Biochemist: The target is a four-helix bundle protein from Lentisphaerota, possibly a single domain, and the binder is a 69-residue minibinder.

Target sequence: MPFRILLQERHQQRLAHGSRHKEAGGRFREGASGVQVEVRKFGNAKVRKFKTNKNMDNREFKLSLEKRTKAFAIAIVQFCIYLRKLNLPEALINQLLKAGTAIGSNYREANRAESKKDFIHKIGIVEKEASETEFWLEVIDESRILDKTASEELTPLLKESKELLALFTSISKNSKRKEEVREFESA

Starting binder: MAKITLTPEEAKALFSYLRSIKPSLEEYKKALEIIEKILAQEDEGSIYADDLAKLHVRLVDIEFGDDDE

This is the structural model for those sequences.
Amino acid sequence: MPFRILLQERHQQRLAHGSRHKEAGGRFREGASGVQVEVRKFGNAKVRKFKTNKNMDNREFKLSLEKRTKAFAIAIVQFCIYLRKLNLPEALINQLLKAGTAIGSNYREANRAESKKDFIHKIGIVEKEASETEFWLEVIDESRILDKTASEELTPLLKESKELLALFTSISKNSKRKEEVREFESA
Amino acid sequence: MAKITLTPEEAKALFSYLRSIKPSLEEYKKALEIIEKILAQEDEGSIYADDLAKLHVRLVDIEFGDDDE
């Protein structure tokens, strides 16, 4: 089942970060907290070294989350193909497939929003798709219709779905909080 | 509070975000506080989803011209 390979690659990248004190540009590798050292040097002098378009520079963070949600969509596709081979109900498979792939596709649209209000609206869609995805994965898990091997393949997928739901729920809440403050100040 | 697991690549992307903006001093202090909280939580690569979400929302605010940050 190839979806497990994608999740394993993510785990190995995490272990490499935690177990290797690698140097990159000489500034990221200072002790166990190389990233923290770079942050502490984000004072006025460090900030003045970066002469980049803020739209271009801010994309790296958003692209990493687009990659993550795309990897999840690919894992959902692979899992649904596996479920069809097990003759699970087509209606369940189709609902999971639609919702699970929609997280990433709608997140890409949210990152290309034309305004903050447009972003808030589109993140609401991502949140709803993440919630539906988690629900269908729980239904499949708790219905006990999977053999032990398939249940083990589901476990990391369900864990990821819960993390994505938590993230997008929080993004939605935090983005609305800022908009409410602006509207109050404008009135 | 719910947590989210980050890869080393995702952690690098978070800190590249801060290096790439031109924050006011107040915006810089706020982002630094969030990043320091994330680093203190990075026990086996897990952090609170709310802290990551706050960084994402700051990115959005900067993108749409909230220069009061």

Where is the site?

Structural biologist: On a mostly helical surface, where the target's Phe61, Phe119, Leu167 and Ile171 lie among charged residues such as Lys62, Arg68 and Lys116. Every structure and binding effect here comes from computation, not measurement.

Biochemist: The starting binder is our first reference, meaning the best design so far. How does a variant with p.Lys12Leu and p.Ala53Phe compare?

Structural biologist: It is predicted to bind far worse. The binder's Lys12 has no steady partner, but its Ala53 rests against target Ser170 and Ile171. The variant finds no reliable placement, perhaps because a ring cannot fit there, though either substitution could be responsible.

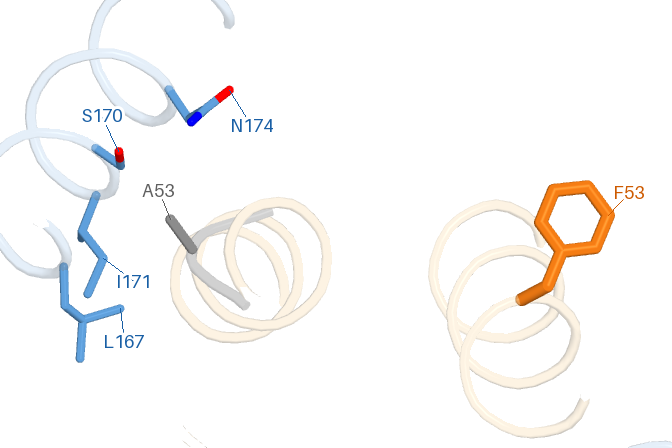
Position of p.Ala53Phe near target Ser170 and Ile171, overlaid on the reference pose, with the old side chain gray, the new one orange and target residues blue. Each close-up shows one of several predicted models, with close polar atoms joined by dashes; only those that persist from model to model count as bonds in the text.

Biochemist: Is p.Ala49Glu with p.Val57Gly an improvement?

Structural biologist: No, it's a large predicted step backward. In the reference, Ala49 touches target Ala166, and Val57 meets target Ile171, Asn174 and Ser175. The variant's docking is uncertain. Charge at a nonpolar contact could hurt, as could glycine, which removes a side chain and loosens helices.

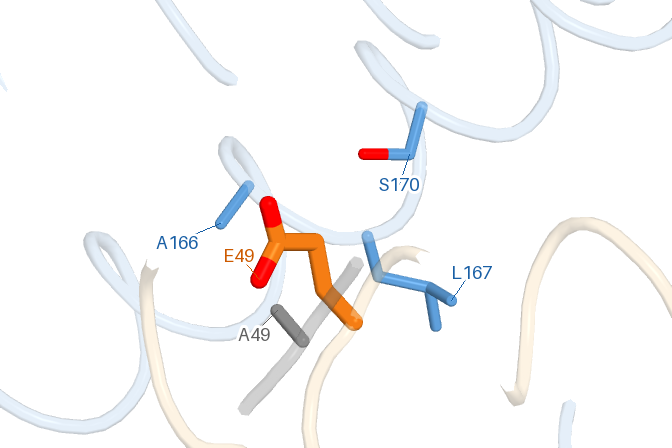
Close-up of p.Ala49Glu with target Ala166, Leu167 and Ser170.

Biochemist: How would you rate p.Ile21Asn with p.Ile35Met for affinity?

Structural biologist: Strongly negative, most likely, with no dependable model of the complex. The binder's Ile21 only grazes target Asn58 and its Ile35 has no steady contact, so the interface explains little. These isoleucines may support the binder's own fold.

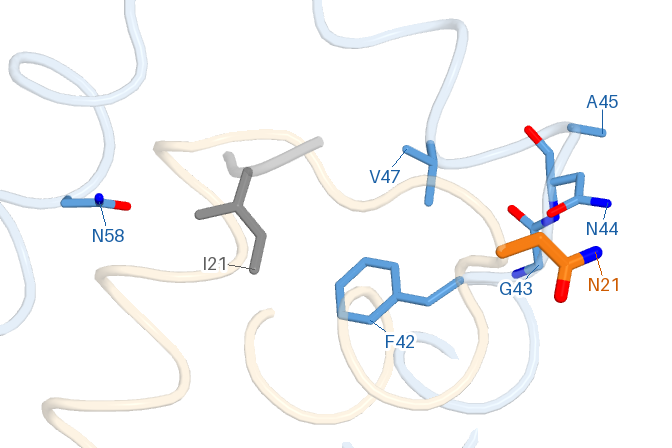
Position of p.Ile21Asn near target Phe42 and Asn58, overlaid on the reference pose.

Biochemist: What is the binding consequence of p.Ala49Val with p.Lys54Val?

Structural biologist: Enhanced binding is predicted, so this becomes the reference. Binder Val49 reaches target Leu167 as well as Ala166, plausibly filling nonpolar space, while binder Val54 only brushes target Asn174, where lysine made fuller contact. The pose shifts: the binder's Asp50 moves its hydrogen bond from target Asn174 to Ser170, and its Val57 leaves target Ile171. This pair alone cannot tell us which substitution helps.

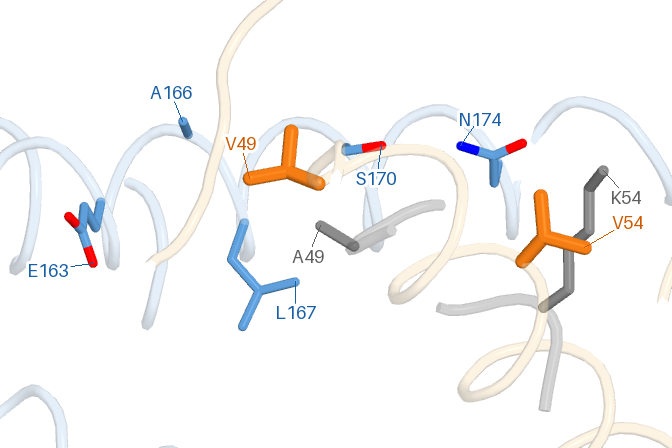
Close-up of p.Ala49Val and p.Lys54Val with target Ala166, Leu167 and Asn174.

Biochemist: How does the binder fare with p.Ile4Arg and p.Glu44Gln?

Structural biologist: It is expected to bind much worse, and its position is unresolved. Binder Ile4, on a strand, lies against target Arg68, Glu163 and Leu167, while binder Glu44 has no regular partner. Arginine may suit that nonpolar contact poorly and repel Arg68, but its effect isn't isolated.

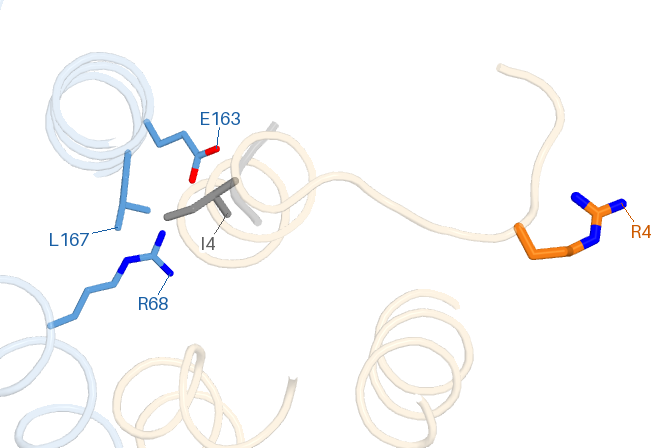
Position of p.Ile4Arg near target Arg68, Glu163 and Leu167, overlaid on the reference pose.

Biochemist: Does p.Glu10Lys with p.Glu63Ala improve on the reference?

Structural biologist: No, the prediction is a major setback, with no trustworthy docking. The binder's Glu10 forms a salt bridge with target Arg68, and its Glu63 with target Lys62. Reversing one charge and deleting the other probably spoils the match to these basic residues.

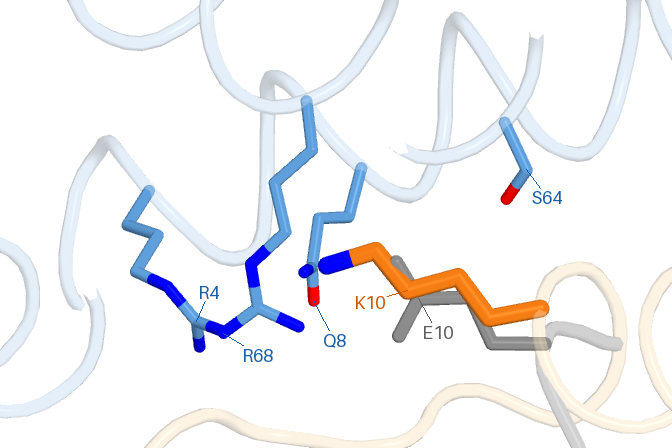
Position of p.Glu10Lys near target Ser64 and Arg68, overlaid on the reference pose.

Biochemist: Positive, negative or null for p.Glu9Asp with p.Ala53Glu?

Structural biologist: Very negative, by prediction, and the binder finds no clear seat. Its Glu9 has no steady contact in this reference, and aspartate keeps the charge. I suspect position 53, where glutamate would push a larger, charged group against target Ser170 and Ile171.

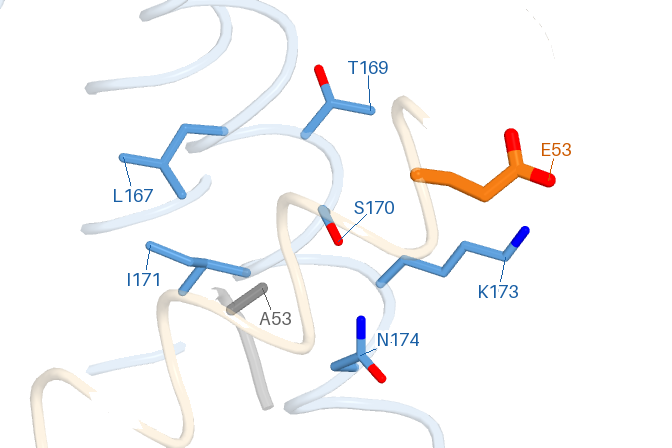
Position of p.Ala53Glu near target Ser170, Ile171 and Asn174, overlaid on the reference pose.

Biochemist: What does p.Glu27Gly do to binding?

Structural biologist: It enhances modelled binding and is carried forward. Neither residue at this loop position holds onto the target, so the effect seems indirect, perhaps through loop flexibility. As the pose shifts, binder Phe15 meets target Val39, and binder Arg19 gains a salt bridge to target Glu38 and contact with Phe42. Binder Thr5 loses a hydrogen bond to target Glu163.

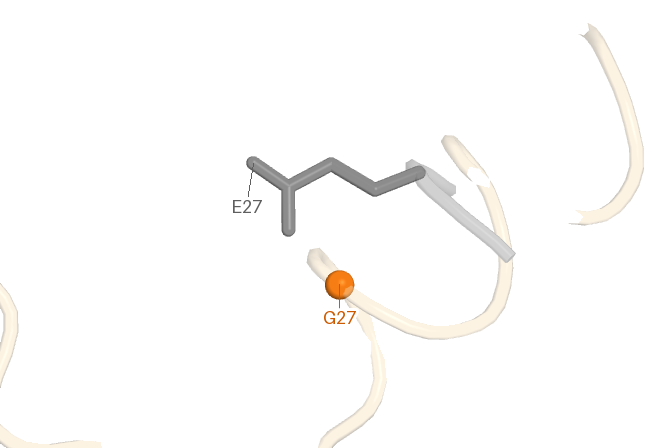
Close-up of p.Glu27Gly, with the old binder overlaid on the new pose and no target residue near enough to draw.

Biochemist: How does p.Arg19Pro compare with that reference?

Structural biologist: Its predicted binding is far weaker, with no settled arrangement. Proline cannot replace arginine's salt bridge to target Glu38, and may lose the contact with target Phe42. Lacking a backbone amide hydrogen, it may also disrupt the binder's first helix.

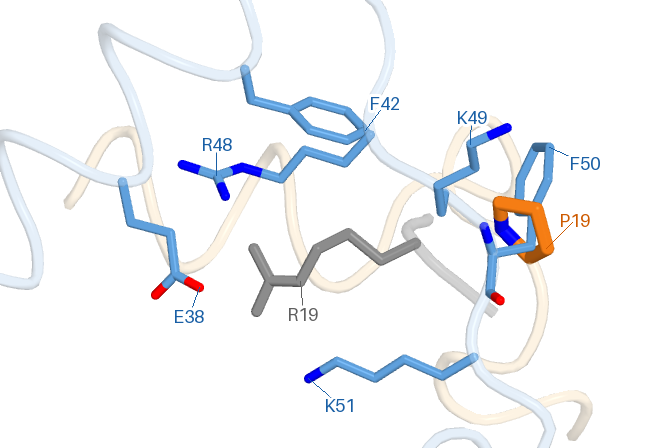
Position of p.Arg19Pro near target Glu38 and Phe42, overlaid on the reference pose.

Biochemist: Is p.Asp66Asn an improvement?

Structural biologist: No, it's computed to be on par, so the reference stays. This loop residue trades its salt bridge with target Arg182 for a backbone hydrogen bond and close contact with the same arginine. With a shift in pose, binder Ala31 and Ile35 also meet target Phe42 and Val39, respectively. These gains may offset the lost charge pair.

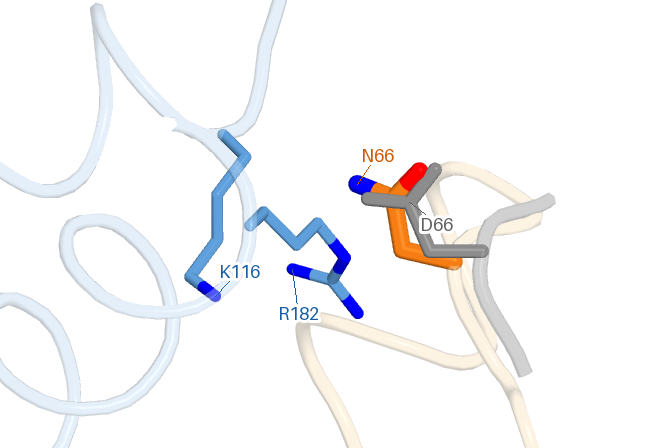
Close-up of p.Asp66Asn with target Lys116 and Arg182.

Biochemist: What's your rating for p.Val49Ala?

Structural biologist: Strongly negative, most likely. The binder's Ala49 still touches target Ala166 but no longer reaches Leu167, and the binder adopts a different pose. This reversion isolates position 49, suggesting that valine's extra nonpolar bulk helps seat the third helix.

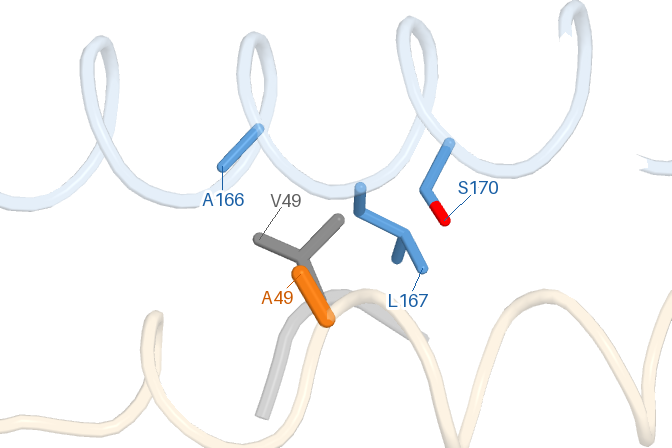
Close-up of p.Val49Ala with target Ala166, Leu167 and Ser170.

Biochemist: And the binding consequence of p.Pro23Ser?

Structural biologist: Predicted binding is enhanced, giving a new reference. Neither residue makes steady contact with the target. The pose shifts, separating binder Phe15 from target Val39 and Phe42 and breaking binder Arg19's salt bridge to target Glu38. The contacts don't explain the gain, though removing proline may relax the first helix.

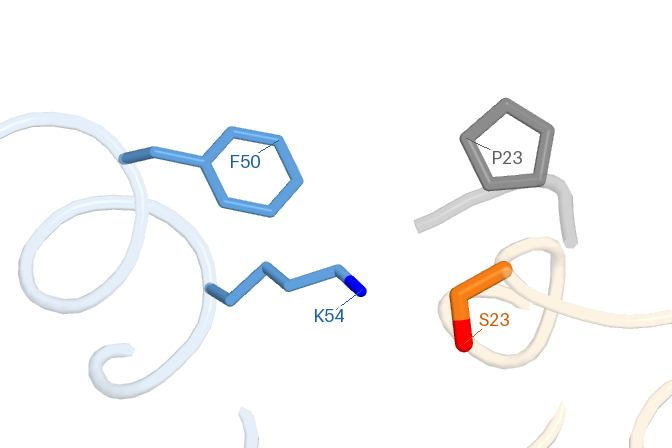
Close-up of p.Pro23Ser with target Phe50 and Lys54.

Biochemist: How does p.Asp61Ser with p.Glu63Ala measure up?

Structural biologist: It is predicted to bind far worse, and cannot be placed reliably. The binder's Asp61 and Glu63 pair with target Lys116 and Lys62, respectively. Neutral replacements cannot form those salt bridges, a likely cause, though I can't divide the loss between them.

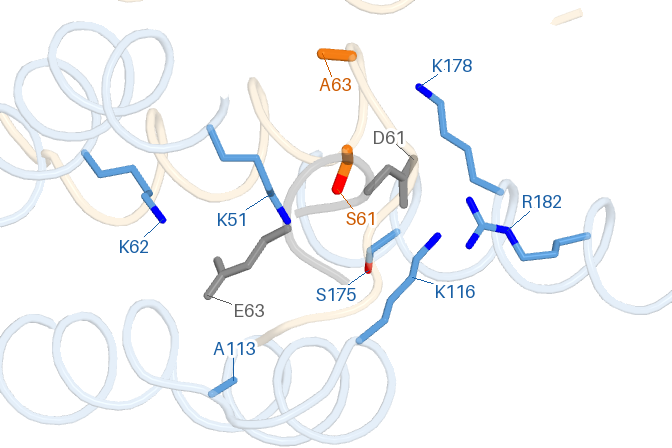
Positions of p.Asp61Ser and p.Glu63Ala near target Lys62 and Lys116, overlaid on the reference pose.

Biochemist: Is the p.Leu52Tyr variant any better?

Structural biologist: No, it's a big step backward in the prediction, with no convincing bound arrangement. Binder Leu52 nestles against target Phe61 and Leu167. Tyrosine's rigid ring and polar hydroxyl probably fit this greasy spot badly.

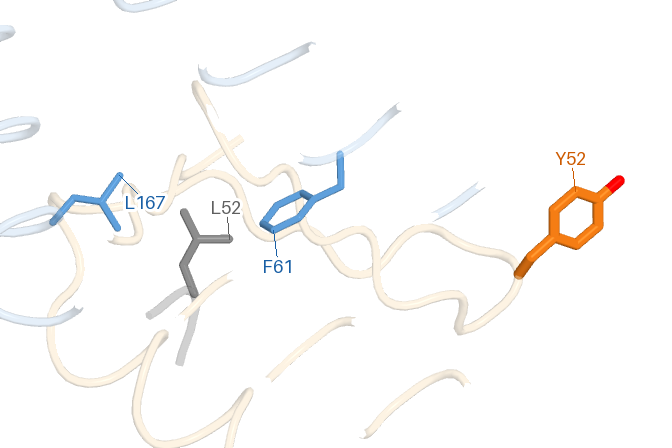
Position of p.Leu52Tyr near target Phe61 and Leu167, overlaid on the reference pose.

Biochemist: How do you rate p.Ile4Trp with p.Ala53Trp?

Structural biologist: Heavily negative for expected affinity, leaving the docking undefined. Binder Ile4 already lies against target Arg68, Glu163 and Leu167, and binder Ala53 against target Ser170 and Ile171. A bulky indole could crowd either place.

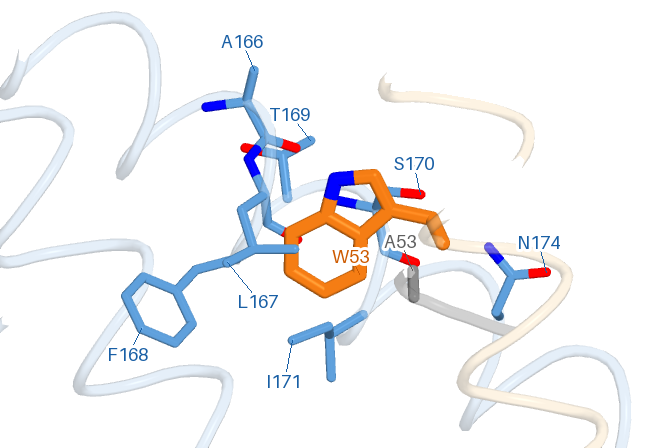
Position of p.Ala53Trp near target Leu167, Ser170 and Ile171, overlaid on the reference pose.

Biochemist: What follows from p.Glu44Val with p.Val54Lys?

Structural biologist: Enhanced binding in the model, and both are kept. Binder Val44 skims target Ile5, where glutamate had no steady contact. The restored binder Lys54 rests against target Asn174 again, despite the like charge of target Arg177 nearby. In the shifted pose, binder Thr5 regains its hydrogen bond to target Glu163 and binder Val57 returns to target Ile171, while binder His56 and Val60 leave target Lys62 and Lys116, respectively. Neither substitution can be credited alone.

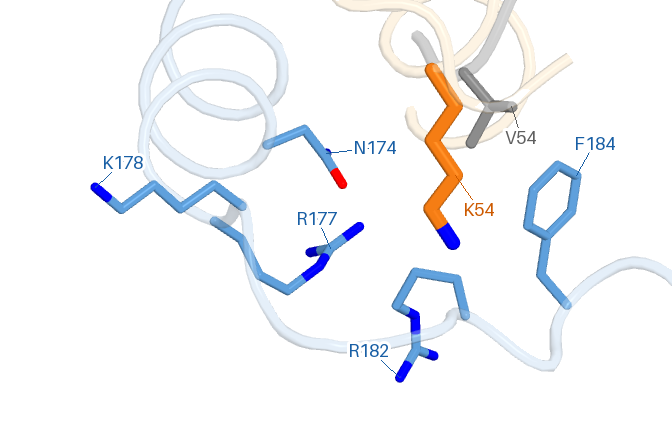
Close-up of p.Val54Lys with target Asn174 and Arg177.

Biochemist: Where does p.Ile4Thr with p.Glu9Ile stand against that reference?

Structural biologist: Far below it in predicted binding, without a credible placement. Threonine offers less nonpolar surface to target Arg68, Glu163 and Leu167. Binder Glu9 forms a salt bridge with target Lys67 in this reference, which isoleucine cannot do. Either loss could matter.

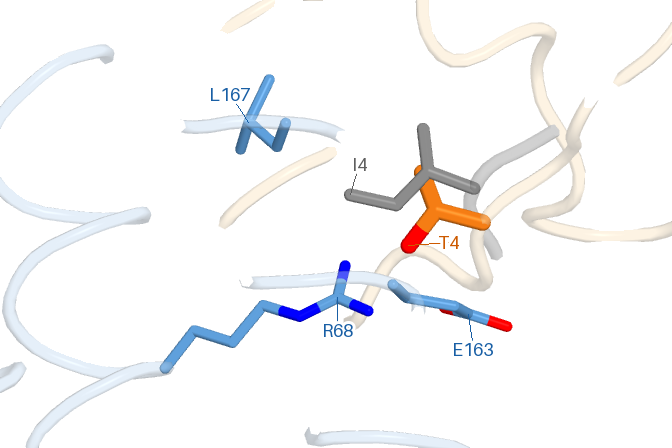
Position of p.Ile4Thr near target Arg68, Glu163 and Leu167, overlaid on the reference pose.

Biochemist: Is p.Lys12Glu with p.His56Met an improvement?

Structural biologist: No, it's a large computed decline. Binder position 12 has no steady contact either way. Binder His56 touches target Phe61, Tyr107, Phe119 and Ile171 and hydrogen-bonds to Tyr107, whereas methionine keeps only Ile171. The pose shifts, and binder Leu59 loses target Asn58, Phe61 and Lys62. Losing the histidine is the likelier cause, though it isn't isolated.

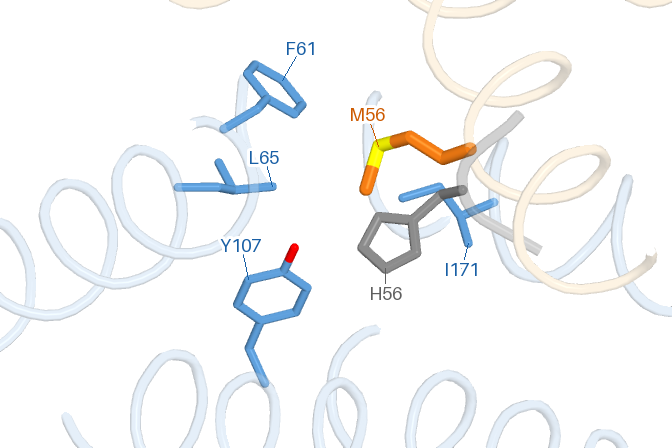
Close-up of p.His56Met with target Phe61, Tyr107 and Ile171, with the old binder overlaid on the new pose.

Biochemist: Which design is best overall?

Structural biologist: The one carrying p.Pro23Ser, p.Glu27Gly, p.Glu44Val and p.Ala49Val, with its original Lys54 restored. It is predicted to bind far better than the start, through a confidently modelled interface.

Final binder: MAKITLTPEEAKALFSYLRSIKSSLEGYKKALEIIEKILAQEDVGSIYVDDLAKLHVRLVDIEFGDDDE

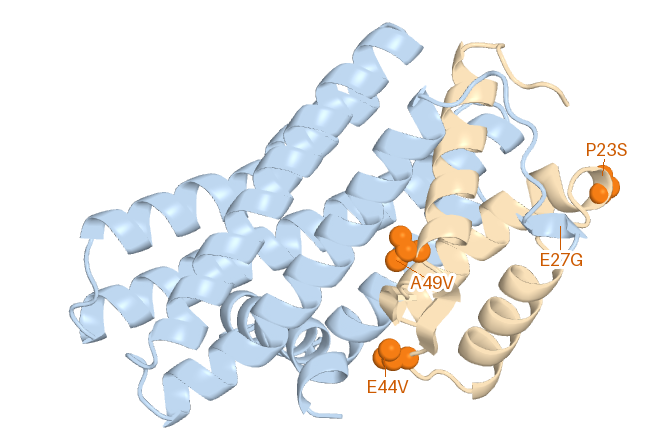
The whole final complex, with the target pale blue, the binder pale orange and side chains that differ from the start as orange spheres.

Biochemist: So what does this target want from a binder?

Structural biologist: The predictions favor a closely fitted third helix, with Val49 against target Ala166 and Leu167, and Leu52 against target Phe61 and Leu167. They also appear to favor a small Ala53, a polar ring at His56 bonding to target Tyr107, and aliphatic side chains at binder Ile4 and Val57, though those positions change only in paired substitutions. Around this core, the favored design sets its acidic Glu9, Glu10, Asp61 and Glu63 opposite target Lys67, Arg68, Lys116 and Lys62, respectively.

Away from the interface, the predictions prefer Ser23 and Gly27 in the binder, apparently for indirect reasons. They argue against proline at binder position 19, shrinking Val49, putting bulk or charge at position 53, putting tyrosine at position 52, and stripping away the acids that face the target's basic rim.